# Changing a minibinder against a YCII-related protein

The target is a YCII-related domain-containing protein from Micrococcales.

Target sequence: MSDDGRPSNLTSPDERTTSPTTDRYDESEDDMPEDDLPETVWFALQHSRGPTVPAGTAVADDPGIAEHYAFLRRRLAAGQLVAAGPLADEPGAGLTVLAVDTLDEAERLATRDDQSVVAGVLTVRVRPWRVVLRGSAR

Starting binder sequence: SKWILGKFARYLKHVDRPLDKEELREISEVHLGIYRRAVKKATGKEPSPEEVEEVRKRMYAQIDEYLASQ

All structures and outcomes here are model predictions, not laboratory measurements.

## 1. Y11V

What happens when Y11, in the binder's first helix, becomes valine?

Result: The change is computed to be strongly unfavorable. Y11 rests against target T52, and the mutant cannot be placed reliably on the target. Valine may be too short to replace the ring, and it offers no polar group.

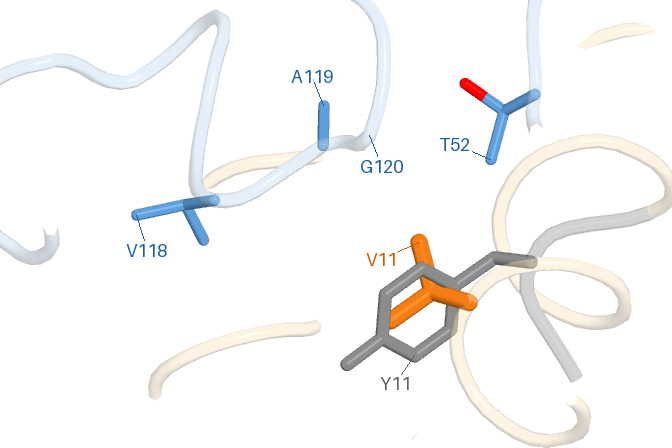
Y11V near target T52, V118, A119 and G120, with the old side chain gray, the new one orange and target residues blue. Here and below, any dashes link polar atoms that lie close in one sampled model; the text counts only contacts that most of the models share.

## 2. E26I, V30I

How do two isoleucines fare in the binder's second helix?

Result: Together they are computed to be strongly unfavorable. E26 has no lasting contact, while V30 lies against target Q115 and V118. A larger residue 30 might crowd that helix, but the mutant's placement is too uncertain to tell.

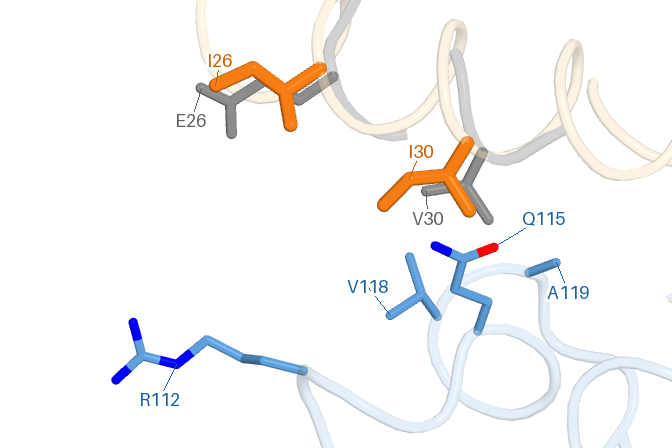
V30I and E26I beside target R112, Q115, V118 and A119.

## 3. Y11V, H31F, M59F

What if Y11V comes with phenylalanines in the second and third helices?

Result: This mutant is computed to be unfavorable, though less so than Y11V alone. V11 and F31 keep their predecessors' contacts with target T52 and A119, and residue 59 stays off the interface. Binder K7 gains contact with T52, but binder R37 loses its hydrogen bond to target Q115.

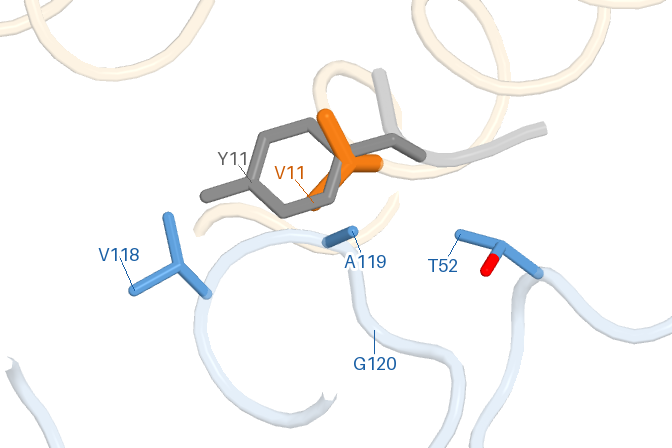
Y11V with target T52, V118, A119 and G120.

## 4. Y11K, I27L, R37H

What comes of lysine in the first helix, with leucine and histidine in the second?

Result: The trio is computed to be strongly unfavorable, with no dependable binding geometry. It alters the residues touching target T52 and V118 and removes R37, which forms a salt bridge with target E67. Any of these could matter.

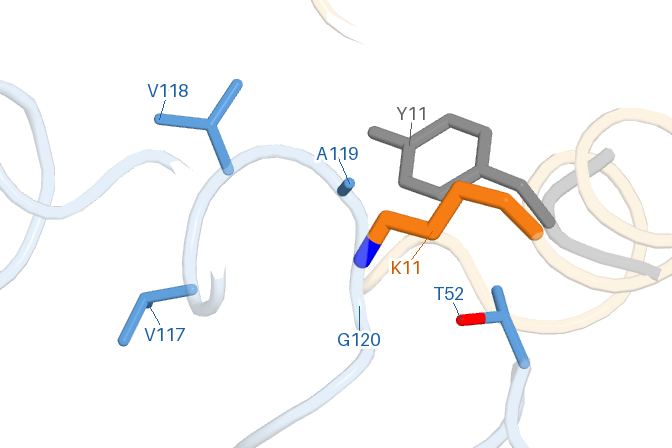
Y11K overlaid on the parent's pose, near target T52 and V117 to G120.

## 5. E26A, R37Y, A38L

How does the second helix respond to three more hydrophobic side chains?

Result: The response is computed to be strongly unfavorable, and the model finds no convincing placement. Tyrosine cannot reproduce R37's charge pairing with target E67, and leucine adds bulk where A38 grazes target P63. Neither effect is isolated.

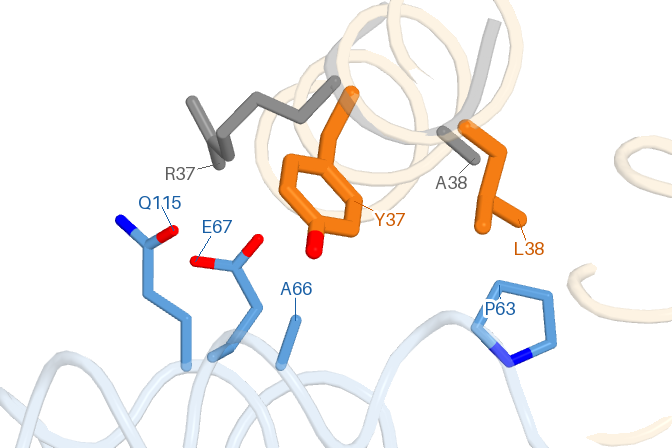
R37Y and A38L overlaid on the parent's pose, near target P63, A66, E67 and Q115.

## 6. I27Y

What does an aromatic ring do at position 27 of the second helix?

Result: I27Y is computed to be strongly unfavorable. Tyrosine still meets target V118, as isoleucine does, but binder R37 loses its hydrogen bond to target Q115. The larger ring may fit V118 poorly and disturb how the helix sits.

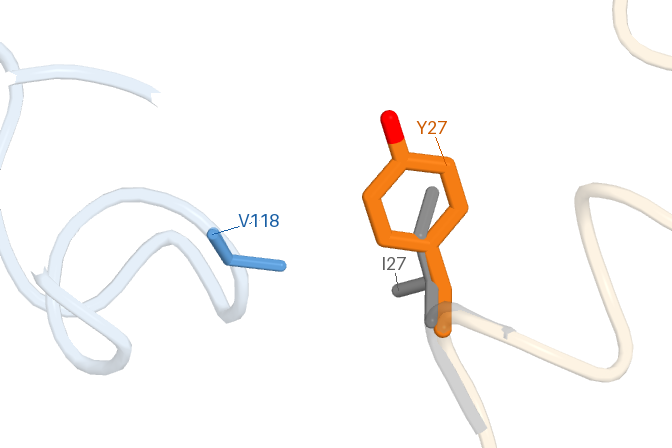
I27Y next to target V118.

## 7. V15L, E23R

What follows from leucine in the binder's first loop and a charge reversal in its second helix?

Result: The pair is computed to be favorable, and this mutant becomes the parent. Neither old residue has a lasting target contact, nor does L15. R23 brushes target V118, and binder K7 now leans on target T52. These small gains do not reveal which change helps.

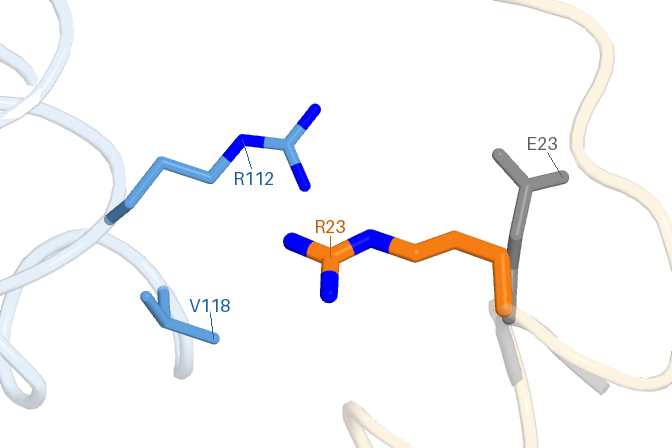
E23R near target R112 and V118.

## 8. S48T

Does an extra methyl group matter in the loop before the binder's third helix?

Result: S48T is computed to be about neutral, so the parent stays. Neither serine nor threonine engages the target here.

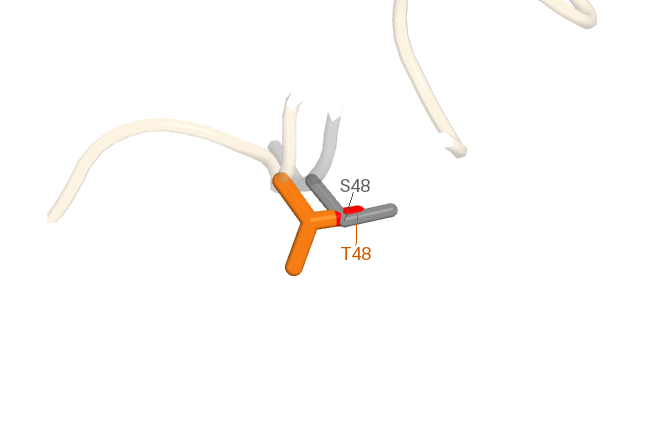
S48T, with no target residue close enough to show.

## 9. V30A

What happens when position 30, in the second helix, shrinks to alanine?

Result: This change is computed to be favorable and is carried forward. Alanine keeps valine's contacts with target Q115 and V118. Binder Y11 now reaches target A119, binder R23 meets target R112, and binder E26 forms a salt bridge with R112. A smaller side chain probably lets the helices settle closer, and alanine also suits a helix better than valine.

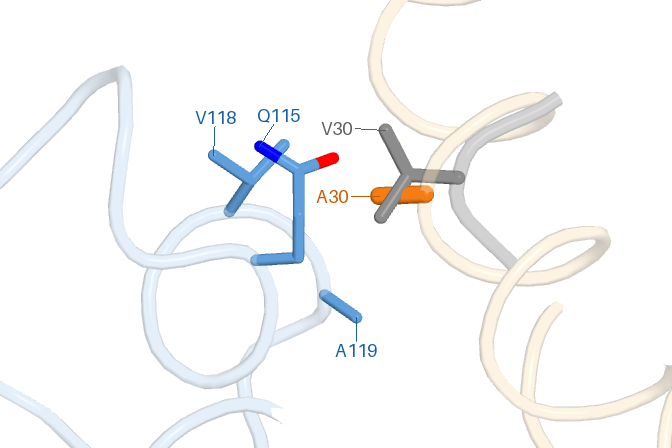
V30A facing target Q115, V118 and A119.

## 10. R10H, H14Y, R37F

How do three ring substitutions across the first two helices fare?

Result: They are computed to be strongly unfavorable. H10 still touches target T52, but lacks R10's hydrogen bond to that backbone and its contact with P54. Y14 only skims target P51, against which H14 rests. F37 keeps contact with target A66 but gives up the E67 salt bridge, and binder I34 also loses E67. The damage may be cumulative.

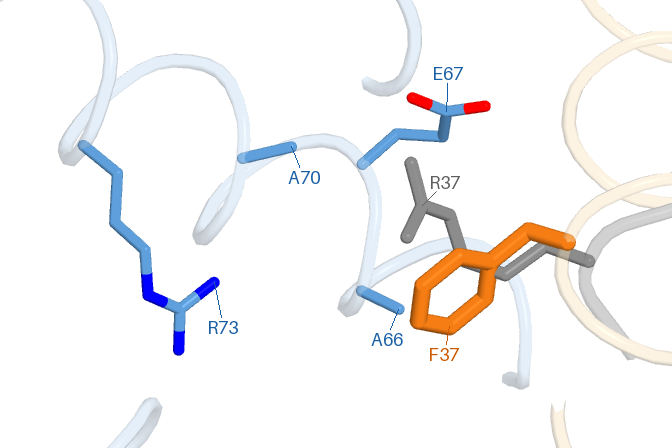
R37F near target A66, E67, A70 and R73.

## 11. Y11Q, K13E, Y66H

What about glutamine and glutamate in the first helix, with histidine in the third?

Result: The combination is computed to be favorable and becomes the parent. Q11 keeps Y11's contacts with target T52 and A119, loses G120, and adds a hydrogen bond to the backbone of V118. Binder R10 trades contact with target P54 for a bond to the P51 backbone, and binder R23 stops resting on target R112.

Residues 13 and 66 stay off the interface. Glutamine's amide is thus a plausible source of the gain, though it is not tested alone.

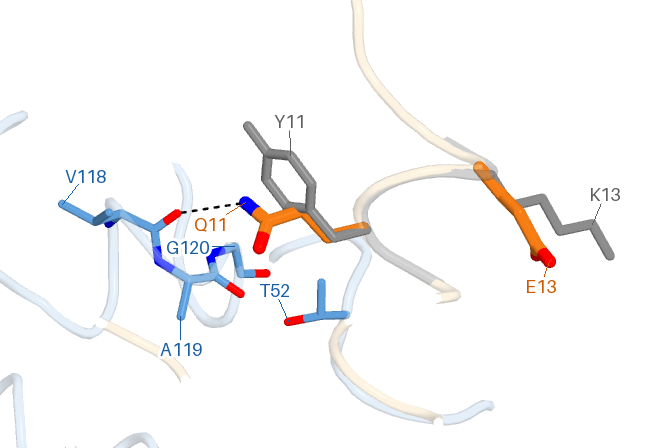
Y11Q and K13E, with target T52, V118, A119 and G120.

## 12. Q11W, I34K, K41L

What if position 11 takes tryptophan while the second helix takes lysine and leucine?

Result: This mutant is computed to be strongly unfavorable and has no trustworthy docked position. It replaces Q11's amide with a bulky ring and puts a charge where I34 covers target P63, G64 and E67. Either could be costly, whereas K41 only grazes target R6.

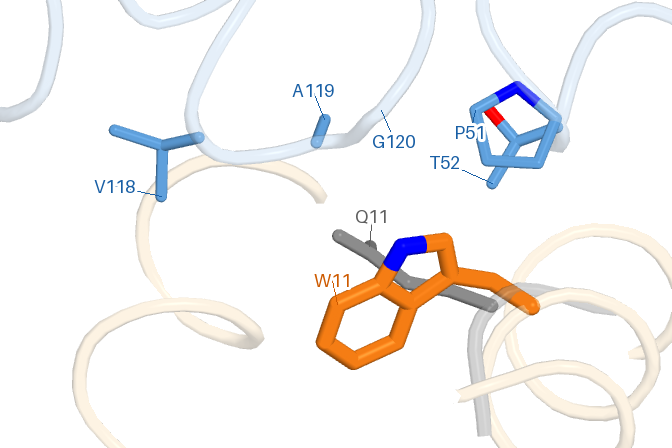
Q11W overlaid on the parent's pose, near target P51, T52 and V118 to G120.

## 13. R10M, E26Q

What is the effect of removing a charge from each of the first two helices?

Result: The effect is computed to be roughly neutral, and the parent is kept. M10 lies against target T52 in place of R10's hydrogen bonds to the P51 and V53 backbone. Q26 brushes target V118 in place of E26's salt bridge with R112. Those polar links appear replaceable, at least in this pairing.

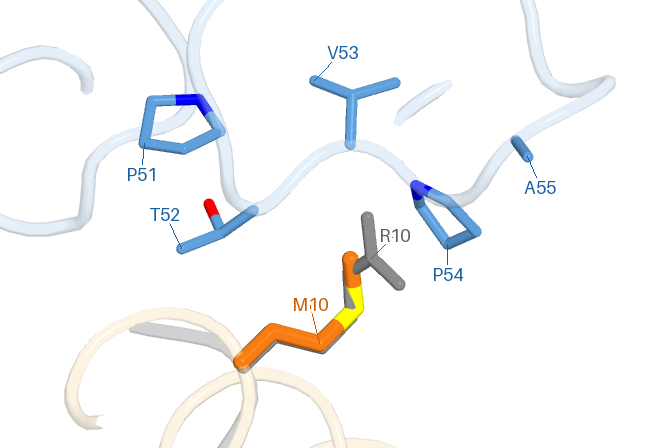
R10M beside target P51 to A55.

## 14. E26I, A30G, K41R

How does the second helix fare with isoleucine, glycine and arginine?

Result: The set is computed to be strongly unfavorable, leaving the binder's position uncertain. Glycine removes the methyl group that meets target Q115, V118 and A119, and may loosen the helix. Isoleucine cannot pair with target R112 as E26 does, so glycine is not the only suspect.

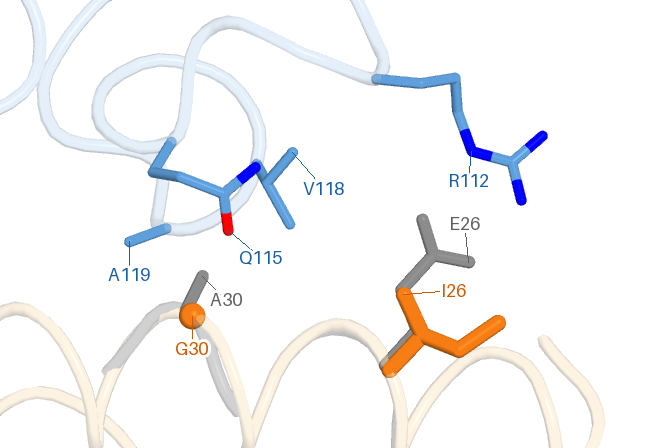
A30G and E26I overlaid on the parent's pose, near target R112, Q115, V118 and A119.

## 15. H31F, R37Y

What do phenylalanine and tyrosine bring to the second helix?

Result: Jointly they are computed to be unfavorable. F31 touches target T52 and A119 but cannot make H31's hydrogen bond to the A119 backbone. Y37 meets target P63 and A66 instead of pairing with E67. Binder Q11 and A30 also lose A119, and the E26 salt bridge breaks. New nonpolar contacts apparently fail to offset these losses.

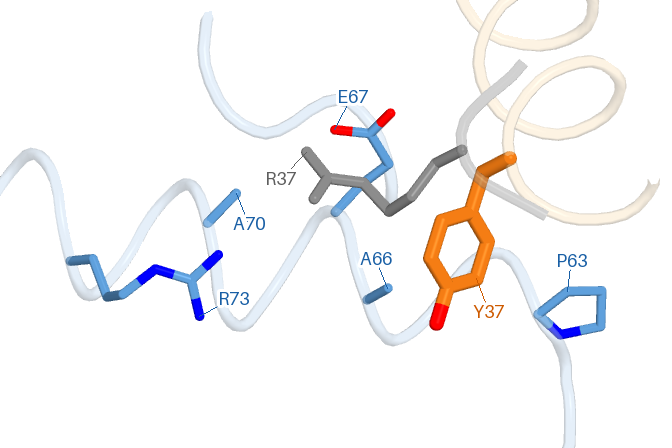
R37Y near target P63, A66, E67, A70 and R73.

## 16. R10W

What happens with tryptophan at position 10 of the first helix?

Result: R10W is computed to be strongly unfavorable. The ring lies against target P54, R10's backbone bonds vanish, and the binder shifts. Binder K7 moves from target T52 to P63, while binder Q11 bonds to T52 instead of V118. Since methionine is tolerated in mutant 13, the ring's bulk is a likelier cause than the lost charge.

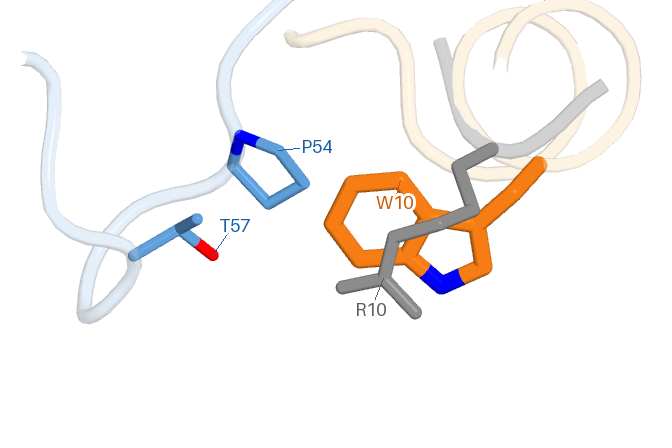
R10W near target P54 and T57, with the parent overlaid on the mutant's pose.

## 17. E26L, A30N, I34F

What comes of leucine, asparagine and phenylalanine along one face of the second helix?

Result: These changes are computed to be strongly unfavorable, and no reliable complex emerges. Leucine cannot form E26's salt bridge with target R112. Residues 30 and 34 both grow where the parent already touches the target, so crowding is possible.

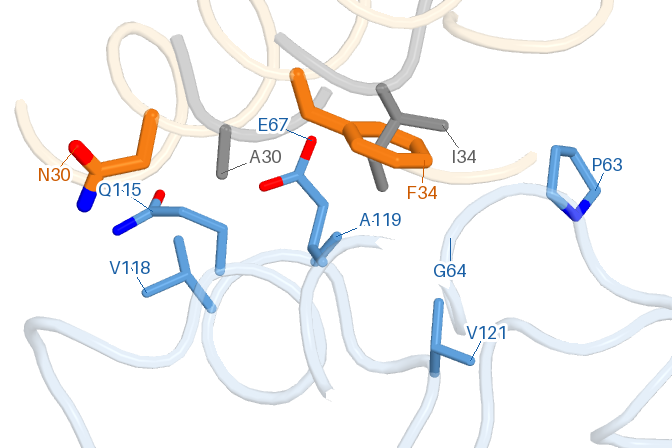
I34F and A30N with target P63, G64, E67, Q115, V118, A119 and V121.

## 18. Q11M

How does methionine compare with glutamine at position 11 of the first helix?

Result: The swap is computed to be strongly unfavorable. M11 keeps target T52 but loses A119 and the hydrogen bond to the V118 backbone. Binder A30 loses A119 too, although binder K7 and R10 gain interactions with T52. The two side chains are similar in size, which suggests that the amide matters.

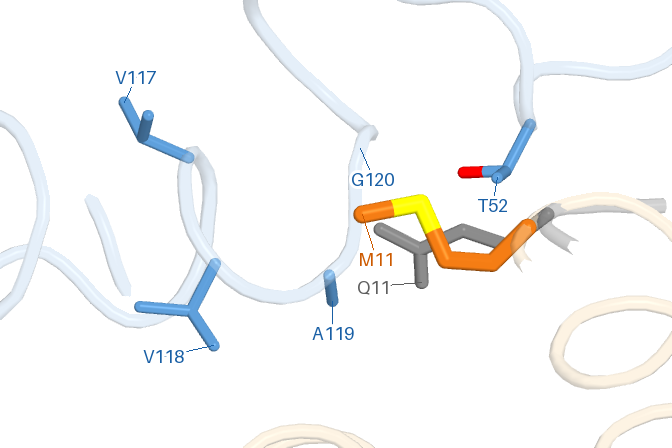
Q11M near target T52 and V117 to G120.

## What this target wants from a binder

The best design is mutant 11, which carries Y11Q, K13E, V15L, E23R, V30A and Y66H. It is computed to be much more favorable than the start, with a confidently predicted interface.

Final binder sequence: SKWILGKFARQLEHLDRPLDKERLREISEAHLGIYRRAVKKATGKEPSPEEVEEVRKRMYAQIDEHLASQ

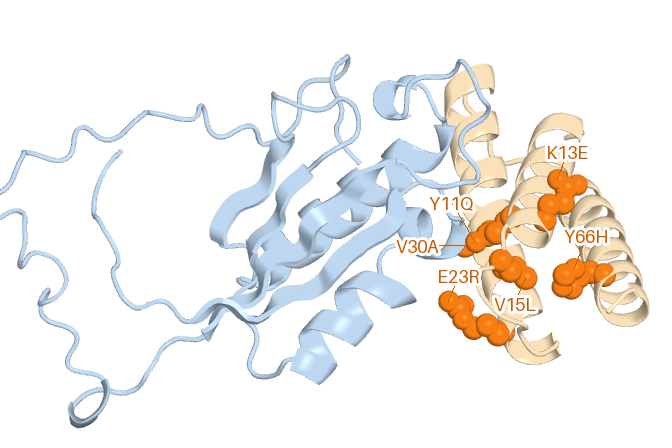
The final complex, with the target pale blue, the binder pale orange and side chains that differ from the start as orange spheres.

On the binder's first helix, the predictions favor glutamine at 11, touching target T52 and A119 and hydrogen bonding to the V118 backbone. Nonpolar valine and methionine do poorly there. Position 10 appears to suit a long, flexible side chain rather than tryptophan. Binder W3 and H14 rest on target P63 and P51, and binder K7 bonds to the T52 backbone and pairs with D62, though none is varied alone.

On the second helix, the predictions favor alanine at 30 and isoleucine over tyrosine at 27, both facing target V118. They also support keeping H31 for the target A119 backbone, I34 over P63 and G64, and R37 for E67, although that evidence comes from combined changes. Binder E26 pairs with target R112 but seems less essential.

The main things to avoid, by these predictions, are added bulk at binder positions 10, 27 and probably 30, and nonpolar replacements for the polar groups at 11, 31 and 37.